# Fitting a minibinder to a clostridial nucleotidyltransferase

How does a small helical protein grip a surface that is partly oily and partly charged? This site, on a predicted nucleotidyltransferase from Clostridia, mixes aromatic and aliphatic side chains with acidic and basic ones. Covering nonpolar surface is generally favorable, but polar groups that lose their water need new partners.

Target sequence: MPVYSEHDAAELRSRFLKLRRQRERELAERKKAALAAAKRAAGVVRRHGGCRVWLFGSLAGGGRFDEHSDIDLAVAGLPREADFWRLYADVLAAAEPFSVDLVLMEAAGPELRENIRRHGVEI

Starting binder, 84 residues: MSELERAYDYLVRKKFGGLERDGRFLGPREERIVEKVGREFLRELRDALDSGEADDERSLYRFAKRAFKRAVVEIAEEDEEARQ

In silico complex, binder last:
Amino acid sequence: MPVYSEHDAAELRSRFLKLRRQRERELAERKKAALAAAKRAAGVVRRHGGCRVWLFGSLAGGGRFDEHSDIDLAVAGLPREADFWRLYADVLAAAEPFSVDLVLMEAAGPELRENIRRHGVEI
Amino acid sequence: MSELERAYDYLVRKKFGGLERDGRFLGPREERIVEKVGREFLRELRDALDSGEADDERSLYRFAKRAFKRAVVEIAEEDEEARQ
């Protein structure tokens, strides 16, 4: 009958906690970098004439933000004459190495728009 | 198959359906983006199947999103070159 000693159990807990702290630090640094990238992207949006920018999705709501996650940004007030596709390309370049999902608030469905207003973070 | 269709529908609905609601006109430029996305998505899927990496719906959505963003950058670059 295998029995773990009190010493062995303590060592396993200690190793587990160390690995979790390392992982938590790595995720925190990635999220911090992603927030910085989001602010760079918001600056690009404003230079193209966008009035207001919200961060939403996993980066805004405390959900899991990992290496596969996009930065989710919403924009209001973009002039109709603005070149949306040029804007999108410039936003992607500014946010490297992160990818961006860019949404126009005026074009969003009502449920998404309400979600962004309630839970998004204006930046 | 249906996973591929869902990933493509997500991309099309999210990016182009929203522009229509905003009142922006969808024209030949947007059609070129959709065509290029389709080609890049199929190429990436083929490569992933050959290497054994394709495995679920989440992977297909990632491929579709990457293909879309690549196409946007390339179309913008092509348009800039054409103006010179």
């Amino acid at each position: 009958m295998p029995v773990y000693s009190e010493h062995d159990a303590a060592e396993l807990r200690s190793r587990f906690l160390k690995l979790r702290r390392q992982r938590e630090r790595e995720l925190a640094e990635r999220k911090k970098a992603a927030l910085a990238a989001a602010k760079r992207a918001a600056g690009v949006v404003r230079r193209h004439g966008g009035c207001r920018v919200w961060l939403f999705g996993s980066l805004a709501g405390g959900g899991r933000f990992d290496e596969h996650s996009d930065i989710d940004l919403a924009v209001a007030g973009l002039p109709r004459e603005a070149d949306f596709w040029r804007l999108y390309a410039d936003v992607l370049a500014a946010a490297e190495p992160f990818s961006v999902d860019l949404v126009l608030m005026e074009a969003a469905g009502p449920e998404l728009r309400e979600n962004i207003r309630r839970h998004g973070v204006e930046i | 198959m249906s996973e591929l269709e869902r990933a493509y529908d997500y991309l099309v609905r999210k990016k182009f359906g929203g522009l229509e609601r905003d009142g922006r006109f969808l024209g030949p430029r947007e059609e070129r983006i959709v065509e290029k996305v389709g080609r890049e998505f199929l190429r990436e899927l083929r490569d992933a199947l050959d290497s054994g990496e394709a495995d679920d719906e989440r992977s297909l959505y990632r491929f579709a999103k990457r293909a879309f963003k690549r196409a946007v950058v390339e179309i913008a670059e092509e348009d800039e070159e054409a103006r010179q």

All structures and binding outcomes here are computed, and none has been measured. At each step, a script makes one or two substitutions in the parent, meaning the best design so far.

## Step 1. Positions 68 and 77

In binder helix 3, Phe68 rests against the target's Trp85 and Tyr88, while Glu77 grazes its Arg86. Would changing phenylalanine 68 to valine and glutamate 77 to aspartate make binding weaker or stronger?

Prediction: Weaker, most likely, so the parent stays. No reliable bound arrangement emerges. Losing the aromatic packing is a plausible cause, although the two substitutions cannot be judged separately.

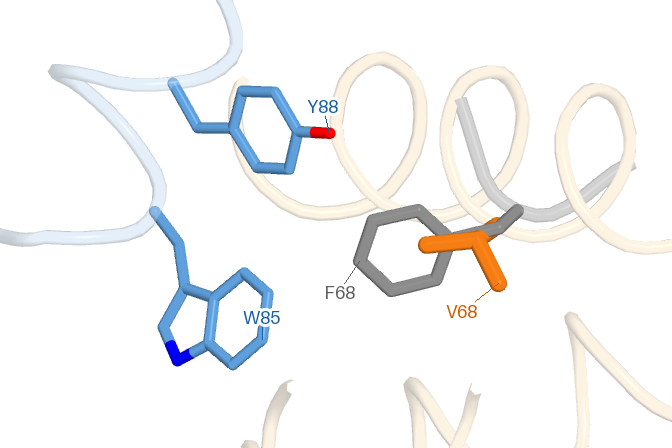
Phenylalanine 68 to valine beside the target's Trp85 and Tyr88, with the old side chain gray, the new one orange and target residues blue. In every panel, a dashed line is a polar contact in that particular model; the discussion ignores those that don't recur across predictions.

## Step 2. Positions 26 and 69

Binder Leu26, in helix 1, has no steady partner. Lys69, in helix 3, forms a salt bridge with the target's Asp70, touches its Leu92 and Ser99, and hydrogen-bonds to that serine. Do you think leucine 26 to glycine with lysine 69 to arginine pushes affinity up or down?

Prediction: Neither direction, it seems, and the parent is kept. Arg69 retains the packing but loses both polar links. A new salt bridge from binder Asp22 to target Arg80 may compensate.

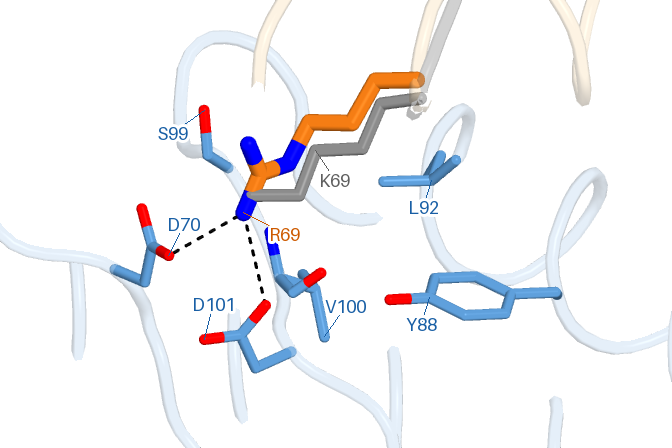
Lysine 69 to arginine near the target's Asp70, Leu92 and Ser99.

## Step 3. Position 76

Binder Ala76, in helix 3, brushes the target's Arg86 and Ala89. Would changing alanine 76 to glutamine let the variant outcompete the parent?

Prediction: No, plausibly it would lose. The variant cannot be placed confidently on the target, perhaps because glutamine needs more room than this spot offers.

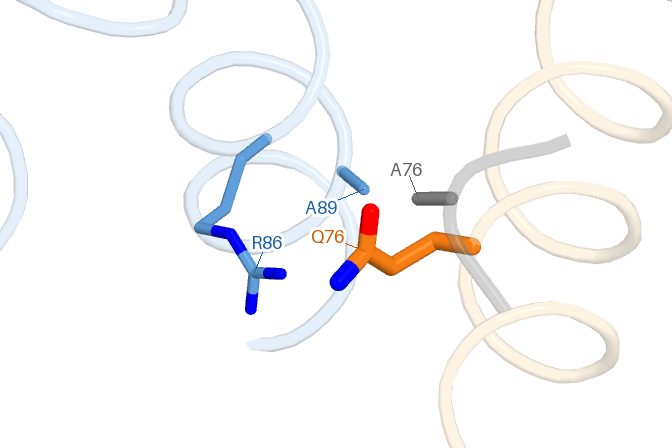
Alanine 76 to glutamine beside the target's Arg86 and Ala89.

## Step 4. Positions 10 and 19

In binder helix 1, Tyr10 just reaches the target's Asp101, and Leu19 lies against its Phe84 and Trp85. Would tyrosine 10 to leucine with leucine 19 to isoleucine weaken binding or strengthen it?

Prediction: Probably neither, so both are set aside. Leu10 makes no lasting contact, Ile19 covers the same rings, and binder Val73 gains contact with target Leu92. Leucine's isomer apparently does much the same job.

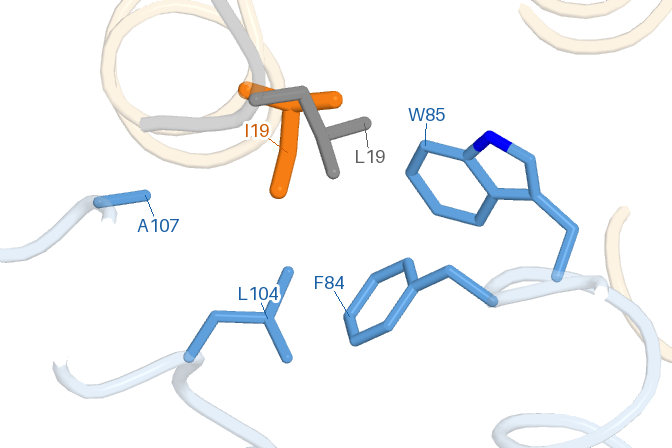
Leucine 19 to isoleucine beside the target's Phe84 and Trp85.

## Step 5. Position 19

Binder Leu19 thus still meets the target's Phe84 and Trp85. In your view, does leucine 19 to methionine move affinity up or down?

Prediction: Neither way, it seems, and leucine stays. Met19 only skims the target's Trp85 and Ala107, and binder Lys15 loses its hydrogen bond to target Tyr88. These thinner contacts do not explain the tie.

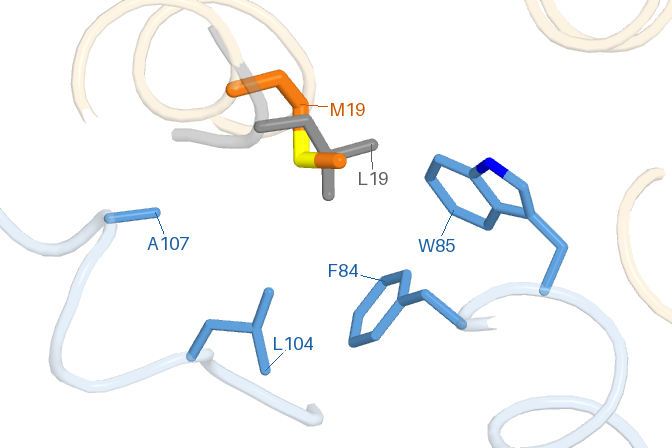
Leucine 19 to methionine near the target's Phe84, Trp85 and Ala107.

## Step 6. Position 69

Binder Lys69 pairs with the target's Asp70 and contacts its Leu92 and Ser99. Would a variant changing lysine 69 to glutamine outcompete the parent?

Prediction: Plausibly not; they look evenly matched, and lysine stays. Gln69 loses the salt bridge, keeps the other contacts and hydrogen-bonds to the backbone of target Val100, which may be a fair trade. Elsewhere, binder Val73 meets target Leu92, and binder Arg83 nears the like-charged target Arg86.

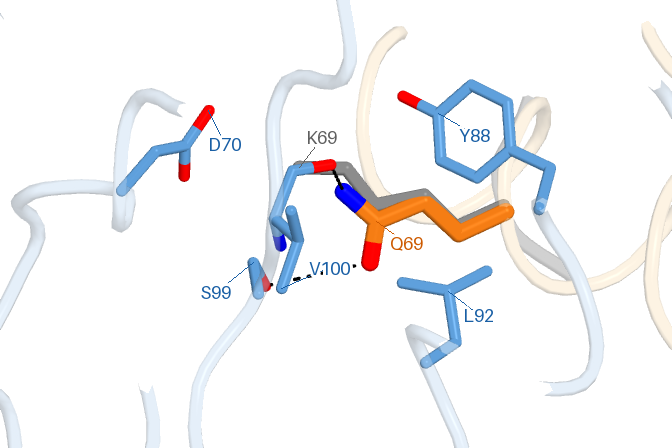
Lysine 69 to glutamine near the target's Asp70, Leu92, Ser99 and Val100.

## Step 7. Position 24

Binder Arg24, in helix 1, hydrogen-bonds to the backbone of target Pro79. Would arginine 24 to glutamate give weaker or stronger binding?

Prediction: Weaker, most likely, with no dependable model of the complex. Glutamate cannot donate a hydrogen bond to a backbone carbonyl, and it reverses the charge; either could matter.

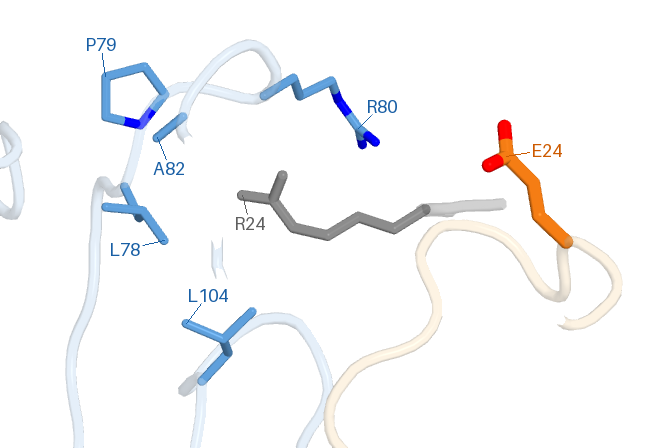
Arginine 24 to glutamate, laid onto the parent's pose, near the target's Pro79 and Arg80.

## Step 8. Positions 14 and 19

In binder helix 1, Lys14 forms a salt bridge with the target's Asp101, and Leu19 covers its Phe84 and Trp85. Which way would you expect lysine 14 to glycine with leucine 19 to tyrosine to push affinity?

Prediction: Neither direction, it seems, so the parent stands. Tyr19 keeps both rings and adds the target's Leu104 and Ala107, while binder Asp22 pairs with target Arg80. Gly14 has no partner, however, and binder Lys15 loses its bond to target Tyr88. Gains and losses may cancel.

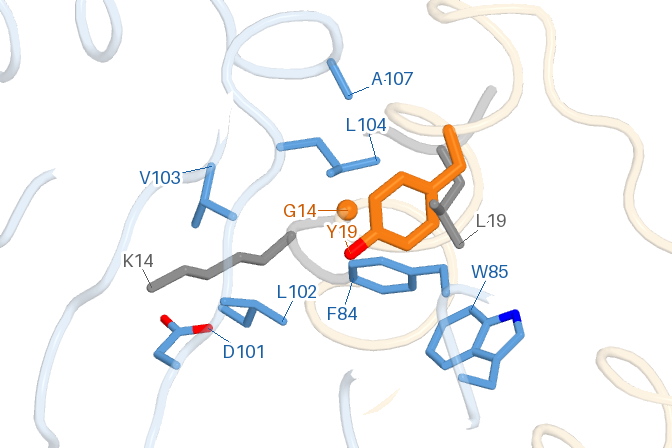
Leucine 19 to tyrosine and lysine 14 to glycine near the target's Phe84, Trp85, Asp101, Leu104 and Ala107.

## Step 9. Positions 7 and 79

Neither Ala7 in binder helix 1 nor Asp79 in helix 3 touches the target consistently. With alanine 7 to leucine and aspartate 79 to tyrosine, would the variant outcompete the parent?

Prediction: Yes, plausibly by a wide margin, and it becomes the parent. Tyr79 settles against target Trp85, Leu7 remains without a partner, and the binder shifts. Its Lys15 gains a salt bridge to target Asp70 and a hydrogen bond to target Ser99, while its Leu19 reaches target Tyr88. Binder Lys15, Arg21 and Arg29 lose their respective links to the target's Tyr88, Ala107 and Asp83. Aromatic packing and the new seating may explain the gain, but neither substitution is tested alone.

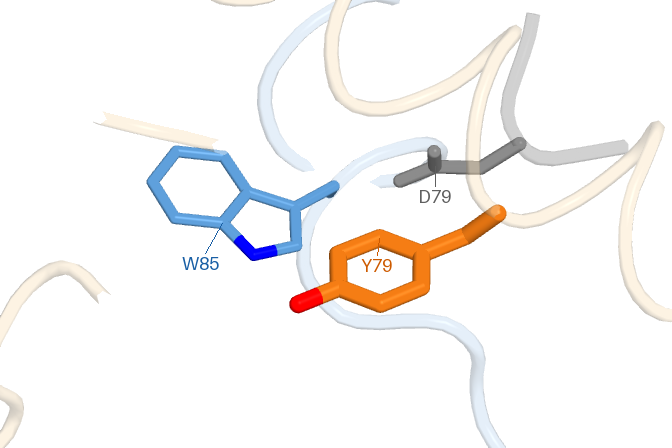
Aspartate 79 to tyrosine beside target Trp85, with the old binder laid onto the new pose.

## Step 10. Positions 19 and 72

Binder Leu19 now touches the target's Phe84, Trp85 and Tyr88. Binder Val72, in helix 3, nestles among the target's Trp85, Tyr88, Ala89 and Leu92. Would leucine 19 to alanine with valine 72 to arginine weaken or strengthen binding?

Prediction: Weaken it greatly, most likely. No convincing bound structure appears. Alanine removes nonpolar bulk and arginine brings a long, charged side chain to an oily patch, so either could be responsible.

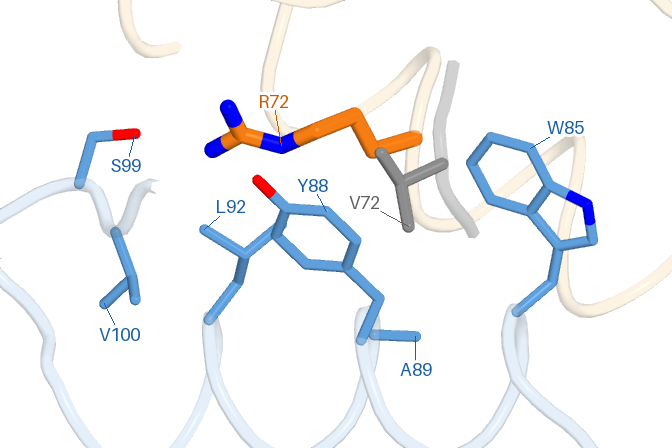
Valine 72 to arginine, laid onto the parent's pose, among the target's Trp85, Tyr88, Ala89 and Leu92.

## Step 11. Position 22

Binder Asp22, in helix 1, makes only glancing contact with the target's Leu102, Val103, Leu104, Ala107, Ala108 and Leu112. Would you say aspartate 22 to glutamine sends affinity up or down?

Prediction: Up, and the substitution is carried forward. Gln22 lies against target Val103 and hydrogen-bonds to the backbone of target Leu104. A longer, neutral amide probably suits this strand, where the side chains are nonpolar and the backbone supplies the polar partners.

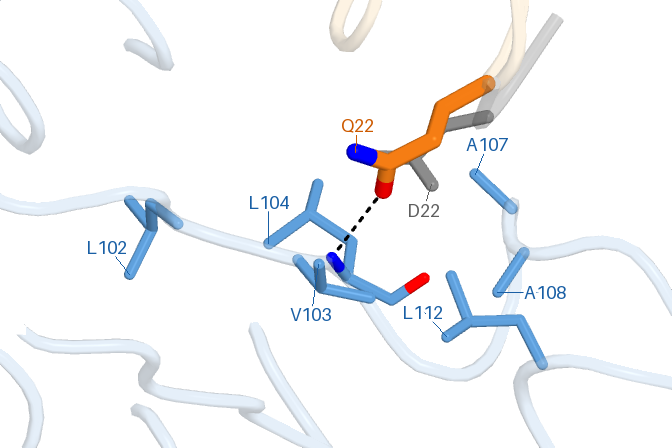
Aspartate 22 to glutamine beside the target's Leu102, Val103 and Leu104.

## Step 12. Position 76

Binder Ala76 now sits against the target's Trp85 and Arg86. Would changing alanine 76 to tyrosine help the variant beat the parent to the target?

Prediction: No, plausibly it would lose. Tyr76 touches the same residues, but the salt bridge from binder Glu80 to target Arg86 disappears. As with glutamine, extra bulk seems to fit poorly here.

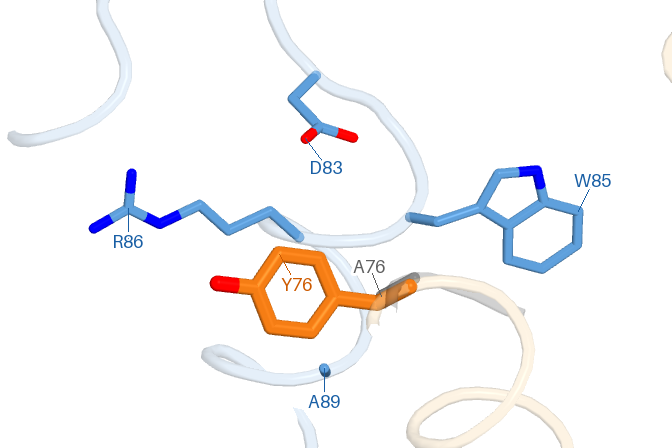
Alanine 76 to tyrosine beside the target's Trp85 and Arg86.

## Step 13. Positions 24 and 76

Binder Arg24 now leans on target Phe84, while binder Ala76 meets the target's Trp85 and Arg86. Would arginine 24 to methionine with alanine 76 to glycine make binding weaker or stronger?

Prediction: Much weaker, most likely. Met24 keeps its neighbor, but Gly76 scarcely reaches either of its own. Binder Lys15 loses a hydrogen bond to the backbone of target Val100, and binder Arg83 approaches the like-charged target Arg80. Glycine may loosen both packing and helix, though its share of the loss is unknown.

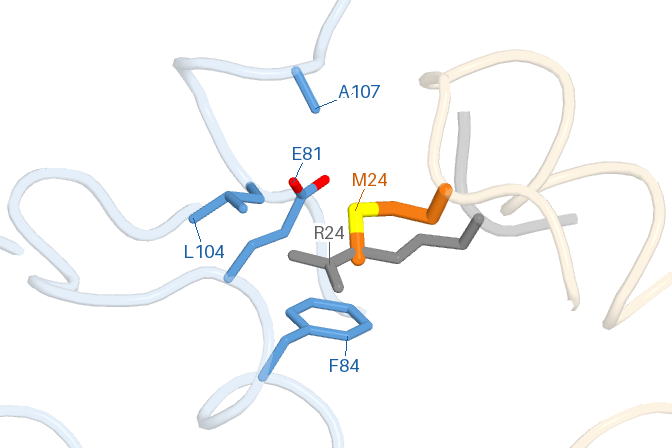
Arginine 24 to methionine near the target's Glu81 and Phe84.

## Step 14. Position 19

Binder Leu19 spans the target's Phe84, Trp85 and Tyr88. What is your guess for leucine 19 to serine: affinity up or down?

Prediction: Down. Ser19 holds no steady contact, and binder Gln22 and Lys69 lose their packing with target Val103 and Glu96, respectively. A like-charge encounter between binder Glu80 and target Asp83 also disappears. Since isoleucine, methionine and tyrosine are tolerated in the earlier pose, serine is probably too small and polar.

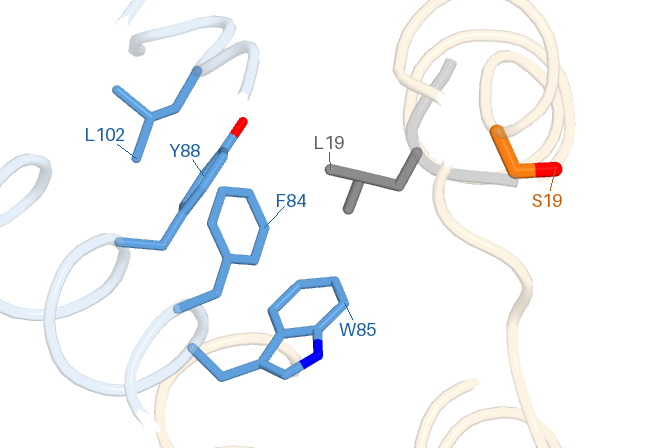
Leucine 19 to serine near the target's Phe84, Trp85 and Tyr88.

## Step 15. Position 65

Binder Lys65, in helix 3, pairs with the target's Asp70, hydrogen-bonds to its His68 backbone and touches its Ser99, but lies near its positive Arg30. Would lysine 65 to tyrosine produce a variant that outcompetes the parent?

Prediction: No, the parent would plausibly win. Tyr65 keeps only the serine contact, and binder Lys15 loses its links to the target's Val100 and Asp101. Lysine's polar bonds apparently outweigh the nearby repulsion.

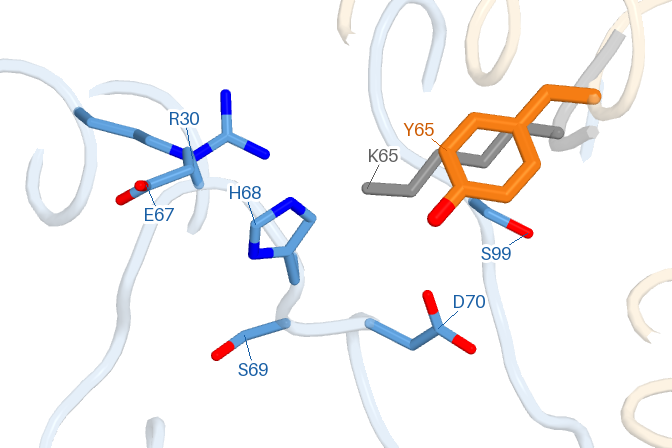
Lysine 65 to tyrosine near the target's Arg30, His68, Asp70 and Ser99.

## Step 16. Position 15

Binder Lys15, in helix 1, bridges the target's Asp70 and Asp101 and hydrogen-bonds to its Ser99 and Val100 backbone. Would lysine 15 to methionine leave binding weaker or stronger?

Prediction: Weaker, most likely. Met15 finds no stable partner, and binder Lys65 loses its bond to target His68. Methionine has similar reach but no ammonium group, which this acidic spot probably requires.

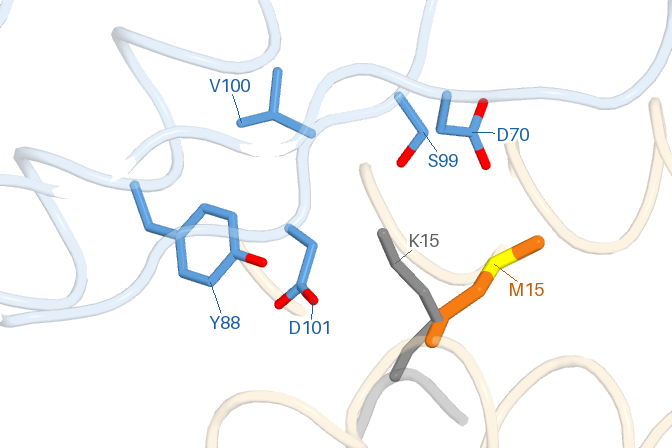
Lysine 15 to methionine near the target's Asp70, Ser99, Val100 and Asp101.

## Step 17. Position 30

Binder Glu30, in helix 2, has no persistent contact with the target. Do you expect glutamate 30 to aspartate to push affinity up or down?

Prediction: Up, and the substitution is kept. Asp30 touches and hydrogen-bonds to target Trp85, perhaps because the shorter side chain places its carboxylate better for the indole NH. Binder Gln22 gains target Phe84, and binder Phe25 gains the target's Glu106 and Ala107. Meanwhile, binder Lys15, Arg24 and Val72 release the target's Val100, Phe84 and Trp85, respectively.

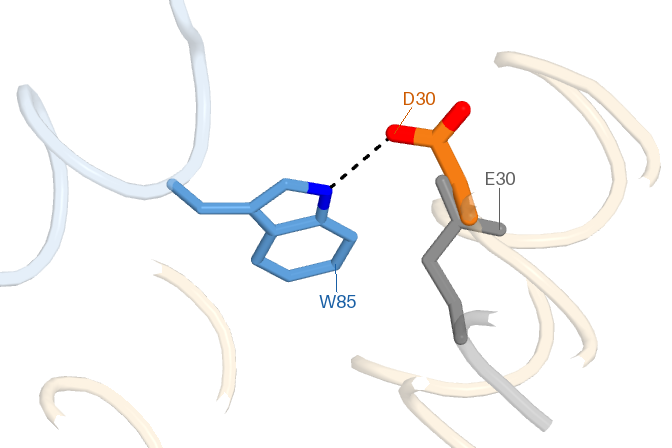
Glutamate 30 to aspartate beside target Trp85, with the old binder laid onto the new pose.

## What this target wants

The best design overall carries alanine 7 to leucine, aspartate 22 to glutamine, glutamate 30 to aspartate and aspartate 79 to tyrosine. It is predicted to bind far better than the starting binder, with a confidently modelled interface.

Final sequence: MSELERLYDYLVRKKFGGLERQGRFLGPRDERIVEKVGREFLRELRDALDSGEADDERSLYRFAKRAFKRAVVEIAEEYEEARQ

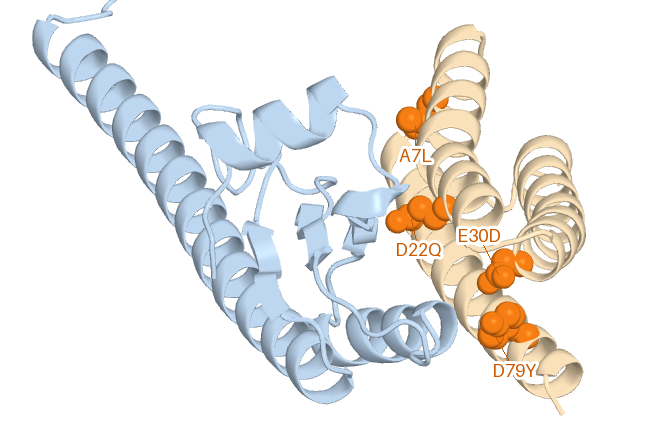
The final complex, with the target pale blue, the binder pale orange and side chains that differ from the start as orange spheres.

The predictions favor surrounding target Trp85 with the binder's aromatic Tyr79, nonpolar Leu26, Val34 and Ile75, and a short hydrogen-bond acceptor, Asp30. Alongside them, binder position 76 suits alanine, with larger residues faring worse. Binder Phe68 and Val72 cover the target's Tyr88 and Leu92. Shrinking the first, charging the second or placing glycine at 76 looks risky, although each is tested only with another substitution.

At the polar part of the site, the predictions favor lysines at binder positions 15 and 65, the first for the target's Asp70 and Asp101 and the second for its His68 backbone. Neutral glutamine at binder position 22 suits the exposed backbone of the target's strand.

Binder position 69 tolerates arginine or glutamine in the early pose, and position 19 accepts several large, mostly nonpolar residues. The predictions argue against serine at 19 and glutamate at 24, even though neither position is among the main contacts of the final interface.